# Mutating a minibinder against y4jC

The target is the uncharacterized protein y4jC from Sinorhizobium fredii.

Target sequence: MIGPSRGLRIMVATQPVDFRRGMNGLVALVGSALLADPYCGDIFVFRAKRCDRLRCIYWDGSGMILSTKWLESGKFIFPPVKDGALHMSPEEFSLLVAGLDWTRVKRKPVKRPTKVA

Starting minibinder: DIDFKEFFKRNYKTIVDFIKIFVKNQKSSKDRLEFIIQKGKPIIRIVIKEGKLSLKYENVSDEEFKKNLKEYEKDLKKFL

A model of the two together, with the target as the first chain:
Amino acid sequence: MIGPSRGLRIMVATQPVDFRRGMNGLVALVGSALLADPYCGDIFVFRAKRCDRLRCIYWDGSGMILSTKWLESGKFIFPPVKDGALHMSPEEFSLLVAGLDWTRVKRKPVKRPTKVA
Amino acid sequence: DIDFKEFFKRNYKTIVDFIKIFVKNQKSSKDRLEFIIQKGKPIIRIVIKEGKLSLKYENVSDEEFKKNLKEYEKDLKKFL
């Protein structure tokens, strides 16, 4: 089974990090700042201070993958800073990494608008 | 290197999926996407910028895998 599609949790760190940190630095932050296991297979997402860069890191059972996306202009839309990390659905994650607005009502209003029905 | 080769192969589809999302939603030719794939000492770095993709590696000793990486680079370029 490959990568983040295995029904894994996506954890977005709400505090910005210095992207001069290498892979090992981000692994340490997962443990120390998010109090989470960087080797559990979850995807951990970090932001730069200016929100023009996003990094995803995950352990696939034998090695580590780090991806970084830079925007020339514009910013990723990140959750507000309040907790150490926020869980994100795969649908929200896809929008986030695409640089699109994941905070709008993207989930269908499947809860039938019929209040009385 | 054999473990690293299999590690890269297992994650190839994920890399492709990220590239497809990047290309589809790119707003500026100067936006960049980078992957660092690492297991111990060997590293593969894939960079997409300005409509170009490059794949570079460090500390990879297996000559057959190095040849395969060139083929992977060609395959990845098809998604641009």

None of these binders has been made or tested, so every structure and outcome here is computed rather than measured.

## Step 1: D31I and Q38L

The starting design is the first baseline. Its loop residue D31 touches target L71 and hydrogen bonds to the backbone of target E72. Binder Q38, on the first strand, rests against target M23 and pairs backbones with target M64.

With both made hydrophobic, predicted affinity is far lower, and the model cannot place the binder with confidence. Isoleucine has no side-chain oxygen to accept a hydrogen bond, which may matter, but either mutation could be responsible.

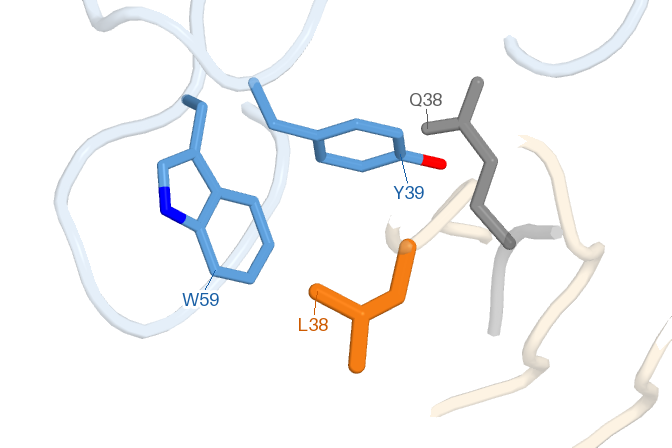
Q38L with target Y39 and W59, showing the old side chain in gray, the new one in orange and target residues in blue. These views use one predicted model apiece and draw its polar contacts as dashes; the text counts only contacts that most of the models share.

## Step 2: R10H, E34L and Q38M

Binder R10, in the first helix, forms a salt bridge with target D60 and a hydrogen bond with target S62. Binder E34 and Q38 pair backbones with target T68 and M64 while touching target W70 and M23.

The trio comes out far behind in the prediction, with no reliable binding mode. Histidine is shorter than arginine and mostly uncharged, so a lost salt bridge is one possible cause.

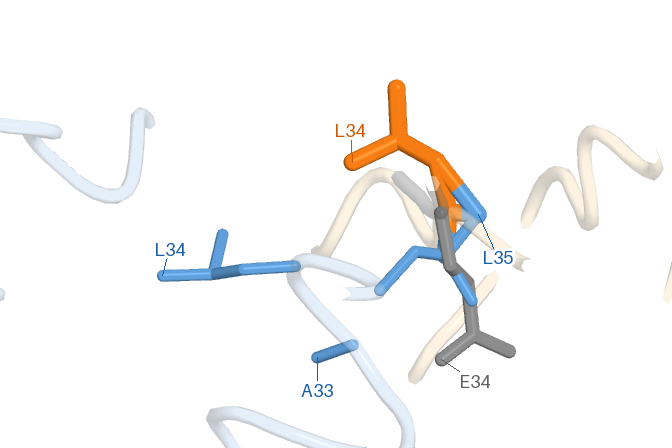
E34L with target A33, L34 and L35.

## Step 3: I21L, S28G and F35K

In the baseline, binder I21 meets target A98, binder S28 touches target E72, and binder F35 lies against target S67.

By the model, this variant is much less likely to bind, and its position is uncertain. Trading an aromatic ring for a charge on the pairing strand looks the most disruptive, though glycine could also loosen the loop.

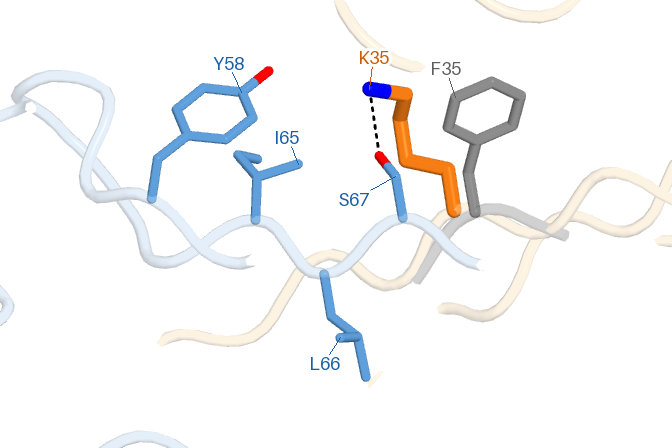
F35K with target Y58, I65, L66 and S67.

## Step 4: F7R and I37F

Binder F7 and I37 both contact target I65, and F7 also reaches target D60, G63 and M64.

Predicted affinity is far lower, and no trustworthy complex emerges. A charge and a bulkier ring arriving together may be more than the nonpolar surface around target I65 can accommodate.

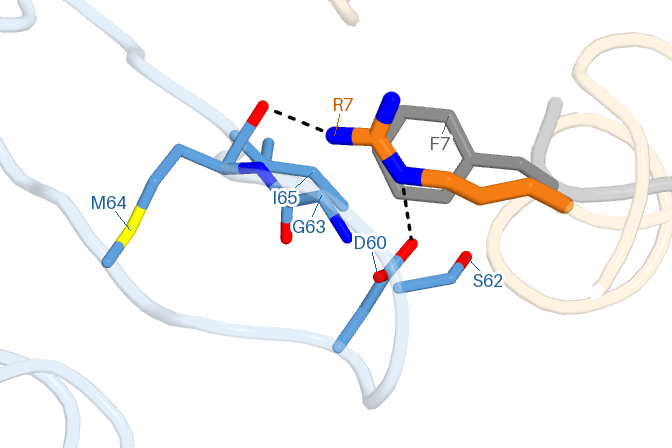
F7R with target D60, S62, G63, M64 and I65.

## Step 5: K30N, F35T and I36W

Binder K30 touches target E72, and binder F35 covers target S67. Next door, binder I36 both packs and pairs backbones with target L66.

The design comes out behind in the prediction, without a dependable placement. Shrinking one strand residue while enlarging its neighbor plausibly spoils the fit.

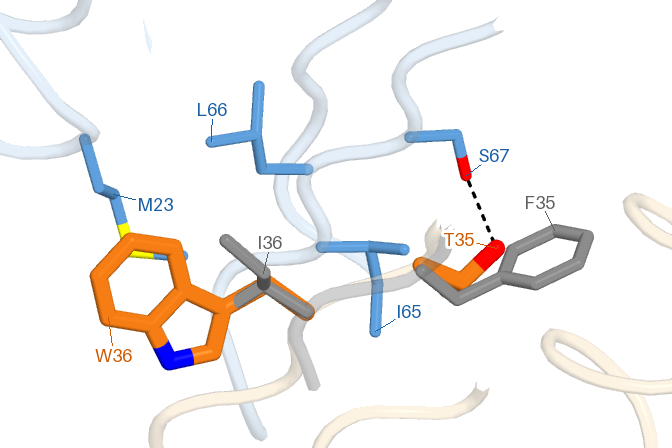
I36W and F35T with target M23, I65, L66 and S67.

## Step 6: N25M and K39H

Binder N25, late in the first helix, sits against target A98. Just past the first strand, binder K39 touches target S62 and G63 and hydrogen bonds to the S62 backbone.

The model rates this pair less likely to bind. The complex is too uncertain to show why, though histidine may lack the reach for lysine's hydrogen bond.

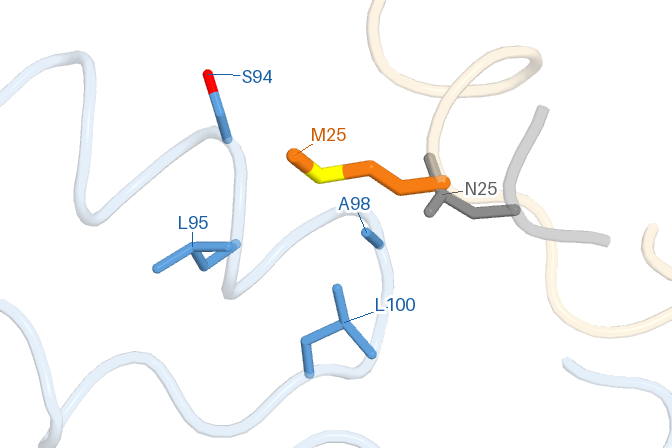
N25M with target S94, L95, A98 and L100.

## Step 7: F7Y and N11I

Binder F7 lies across target D60 and G63 through I65. One helical turn along, binder N11 hydrogen bonds to target Y58 and D60 and touches target I65.

Here predicted affinity is much lower, and the model finds no convincing arrangement. Isoleucine cannot make asparagine's side-chain hydrogen bonds, which could leave target D60 short of a partner.

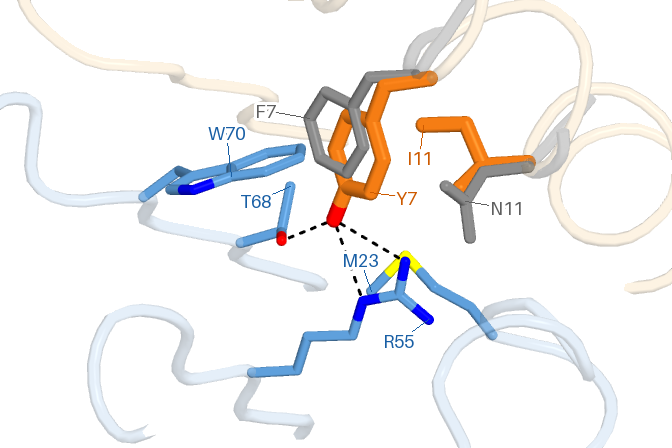
F7Y and N11I with target M23, R55, T68 and W70.

## Step 8: R10Q and I21W

One mutation removes the charge that binder R10 pairs with target D60. The other puts a large ring where binder I21 touches target A98.

The result lands far behind in the prediction, with no contacts certain enough to interpret. A missing salt bridge, crowding against the target's helix, or both could be at work.

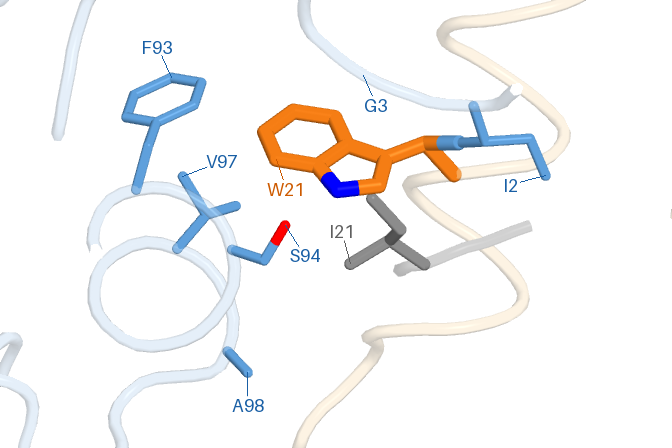
I21W with target I2, G3, F93, S94, V97 and A98.

## Step 9: L33N, K39E and E71Q

The baseline is still the starting design. Its strand residue L33 rests on target K69, and its K39 contacts target S62 and G63. Binder E71, in the second helix, has no lasting target contact.

Predicted affinity is far higher, and all three mutations enter the baseline. Binder N33 still meets target K69, binder E39 touches target S62 without the old backbone hydrogen bond, and binder Q71 stays off the interface. The first helix shifts its grip: binder T14 gains a hydrogen bond to target D60 and binder F18 reaches target I43, while binder F7 leaves target D60, G63 and M64.

A small polar amide may suit the charged target K69 better than leucine does, but no single mutation can take the credit.

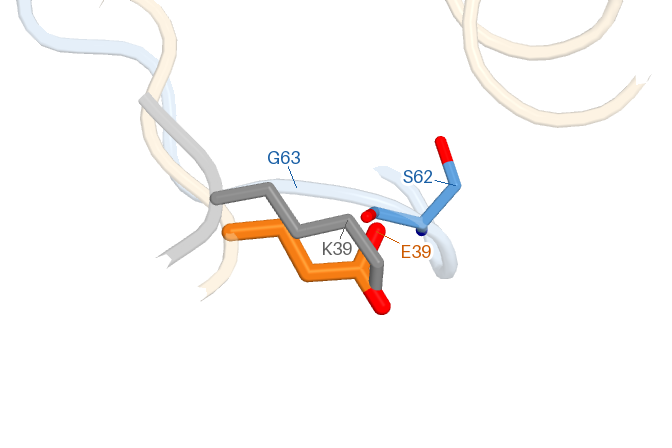
K39E with target S62 and G63.

## Step 10: L55I and N68H

Binder L55 belongs to the third strand and binder N68 to the second helix. Neither keeps a steady contact with the target.

The pair comes out far behind in the prediction and is dropped. The new residues also stay clear of the target, yet hydrogen bonds from binder T14 to target D60 and binder Q26 to target K69 disappear, and the first helix picks up target I2 and P4. This suggests an indirect change in how the helix sits.

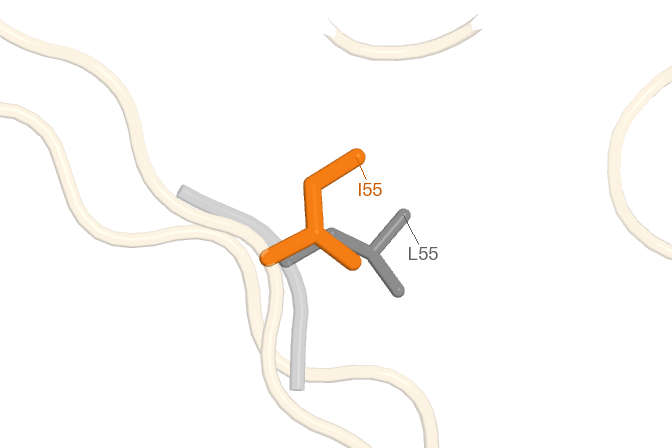
L55I, with no target residue close enough to draw.

## Step 11: N11Q and N68H

Binder N11 only grazes target D60 in the current baseline. It grows by one carbon, alongside another try of N68H away from the interface.

This version is slightly more likely to bind, by the model, and becomes the baseline. Binder Q11 still just brushes target D60, and binder H68 has no steady partner, so the contacts do not explain the gain. Evidently N68H is tolerable in some combinations.

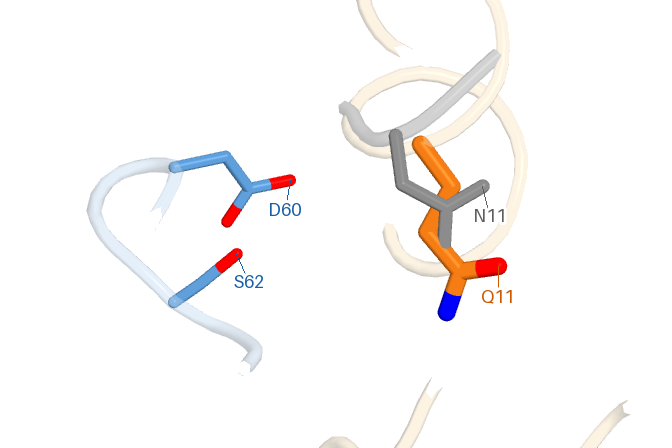
N11Q with target D60 and S62.

## Step 12: F18Y, D31W and I37F

Binder F18 nestles among target I43, Y58, I65 and S67, and binder I37 also touches target I65. Binder D31 contacts target K69 and L71 and bonds to the target E72 backbone.

With all three enlarged, predicted affinity is far lower and the placement becomes unreliable. Crowding around target I65 and loss of the aspartate's hydrogen bond are both plausible causes.

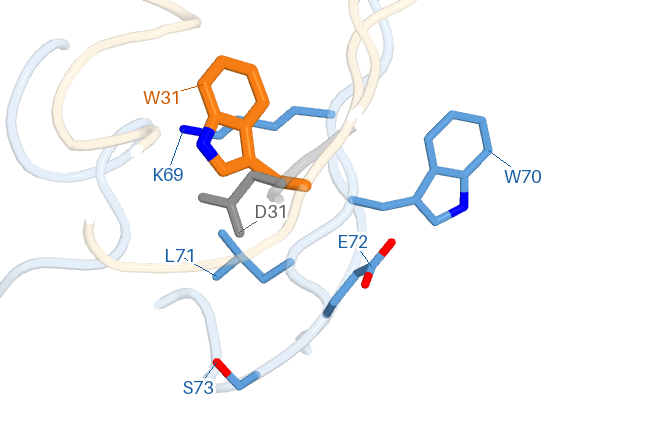
D31W with target K69, W70, L71, E72 and S73.

## Step 13: N33Q, E34W and E39Q

Binder N33 and E34 lie against target K69 and W70, respectively. In this baseline, binder E39 hydrogen bonds to target S62 and touches target G63.

The model finds the variant much less likely to bind and settles on no clear complex. Tryptophan is the biggest change and may not fit beside target W70, but the two subtler mutations cannot be cleared.

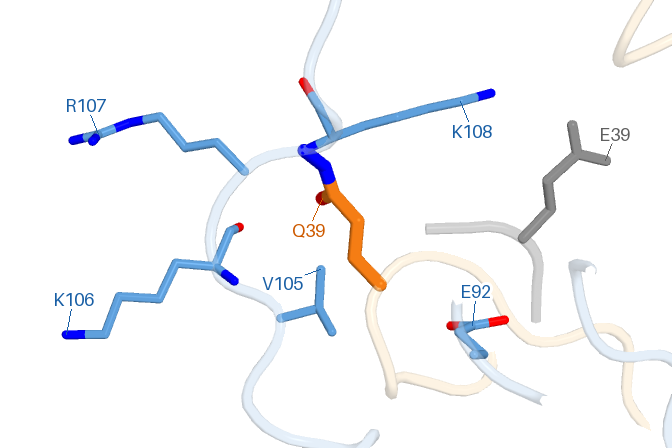
E39Q with target E92, V105, K106, R107 and K108.

## Step 14: R10T, N25E and K30N

Binder R10 now only skims target D60 and S62, as binder N25 does target A98. Binder K30 leans on target E72.

The combination falls far behind in the prediction, although every new residue finds a partner. Binder T10 touches target S62, binder E25 meets target A98 and L100, and binder N30 hydrogen bonds to target E72. However, binder F22 and Q26 lose contacts with target K69, and binder I37 leaves target I65. Those losses, or a charge placed against nonpolar residues, may outweigh the gains.

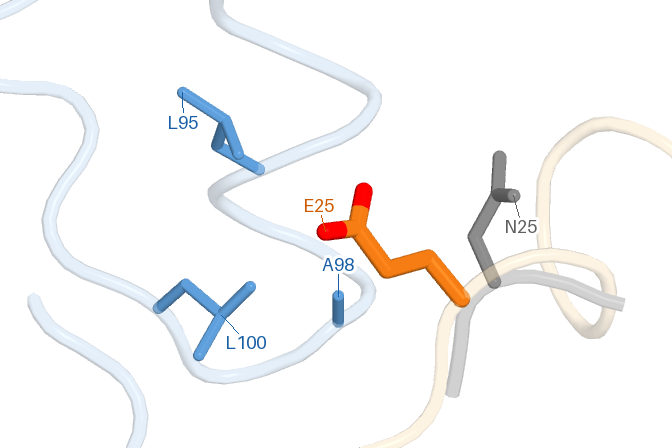
N25E with target L95, A98 and L100.

## Step 15: Y57G and D62E

Binder Y57, on the third strand, loses its side chain, and the binder's loop residue D62 gets a longer one. Neither normally touches the target.

Predicted affinity is essentially unchanged, so the baseline stays. Both positions remain off the interface. Elsewhere, binder Q11 gains hydrogen bonds to target D60 and S62 while binder F22 slips off target K69 and F93, shifts that may cancel out.

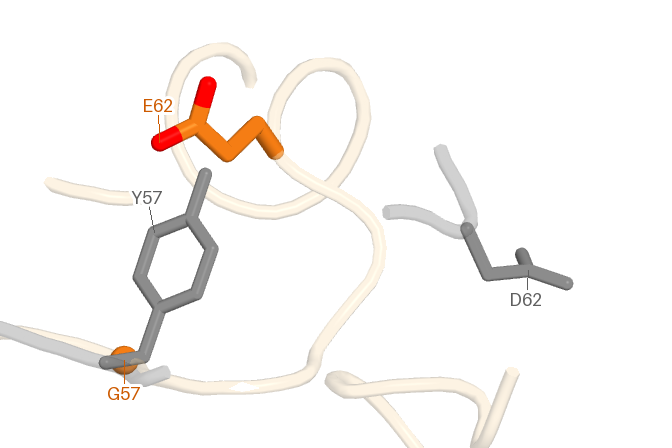
Y57G and D62E, with no target residue close enough to draw.

## Step 16: R32V, N33D and Q38H

All three sites lie on the binder's first strand. Its R32 packs and pairs backbones with target W70, its N33 touches target K69, and its Q38 contacts target M23 and M64.

By the model, binding is far less likely, and the binder has no well-defined position. Aspartate might be expected to attract target K69, but any such benefit seems too small to offset the changes along the strand.

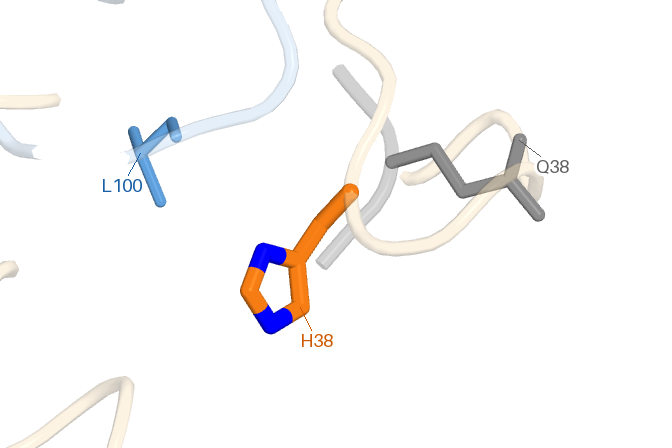
Q38H with target L100.

## Step 17: K27G, D31F and I36V

Binder K27, in a loop, touches target G99 and L100 and bonds to the G99 backbone. Binder D31 bonds to the target E72 backbone, and binder I36 packs against target M23 and L66.

This set comes out behind in the prediction. Binder G27 makes a backbone hydrogen bond with target A98, and binder F31 keeps target K69 and L71 but loses the bond to target E72. Binder V36 still pairs backbones with target L66 but no longer packs against it. These losses, along with binder F22 and Q26 loosening from target K69, probably contribute.

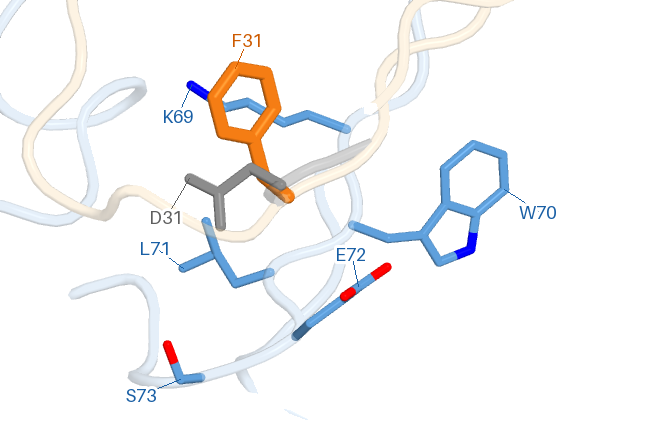
D31F with target K69, W70, L71, E72 and S73.

## Step 18: D17S, L55I and D62E

Binder D17 is in the first helix, L55 in the third strand and D62 in a loop. None holds a steady target contact.

Predicted affinity is slightly higher, and the mutations are kept. The new residues also sit off the interface, so contacts offer no explanation. L55I and N68H now coexist despite their poor showing in step 10, which points to context dependence or to variability in the prediction.

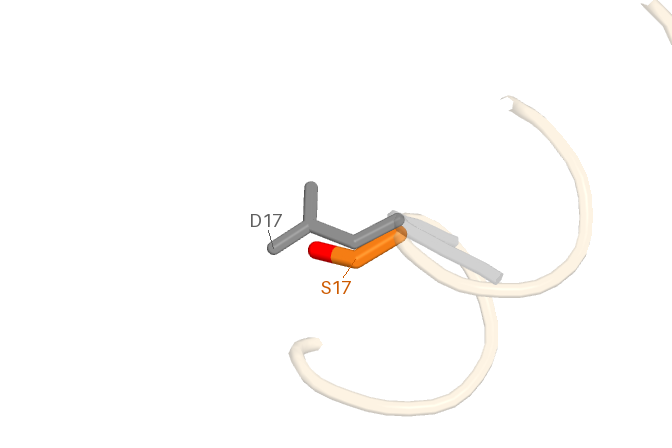
D17S, with no target residue close enough to draw.

## The final design

The best design carries N11Q, D17S, L33N, K39E, L55I, D62E, N68H and E71Q. It comes out far ahead of the start in the prediction, with a confidently modelled interface.

Final sequence: DIDFKEFFKRQYKTIVSFIKIFVKNQKSSKDRNEFIIQEGKPIIRIVIKEGKLSIKYENVSEEEFKKHLKQYEKDLKKFL

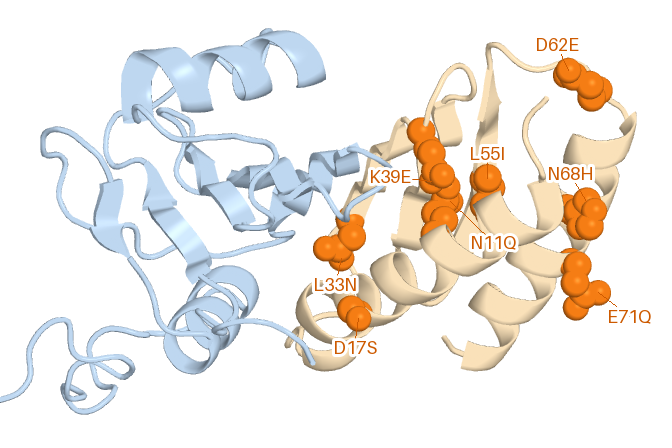
The whole final complex, with the target in pale blue, the binder in pale orange and side chains that differ from the start as orange spheres.

## What y4jC wants from a binder

The predictions favor a strand that pairs with the target's own, joining the backbones of binder R32, E34, I36 and Q38 to target W70, T68, L66 and M64. The favored binder side chains are long and polar at 32, 34 and 38, and hydrophobic at F35, I36 and I37, which cover target M23 and I65 through S67.

Beside the strand, the binder's first helix supplies aromatic packing, with F18 on target Y58, I65 and S67, and F22 on target C56, S67, K69, F93 and V97. Polar residues complete the modelled interface through hydrogen bonds: binder T14 to target D60, binder Q26 to target K69, binder D31 to the target E72 backbone, and binder R10 and E39 to target S62. The one large predicted gain brings binder N33, E39 and Q71 together, so they are best treated as a set.

The predictions disfavor hydrophobic replacements for binder D31, extra bulk around target I65, and reworking the strand's side chains at 32 or 34 through 38. Every step combines mutations, so these are patterns rather than isolated effects. Changes away from the interface also deserve checking in context, since the same mutation can appear in both a predicted loss and a predicted gain.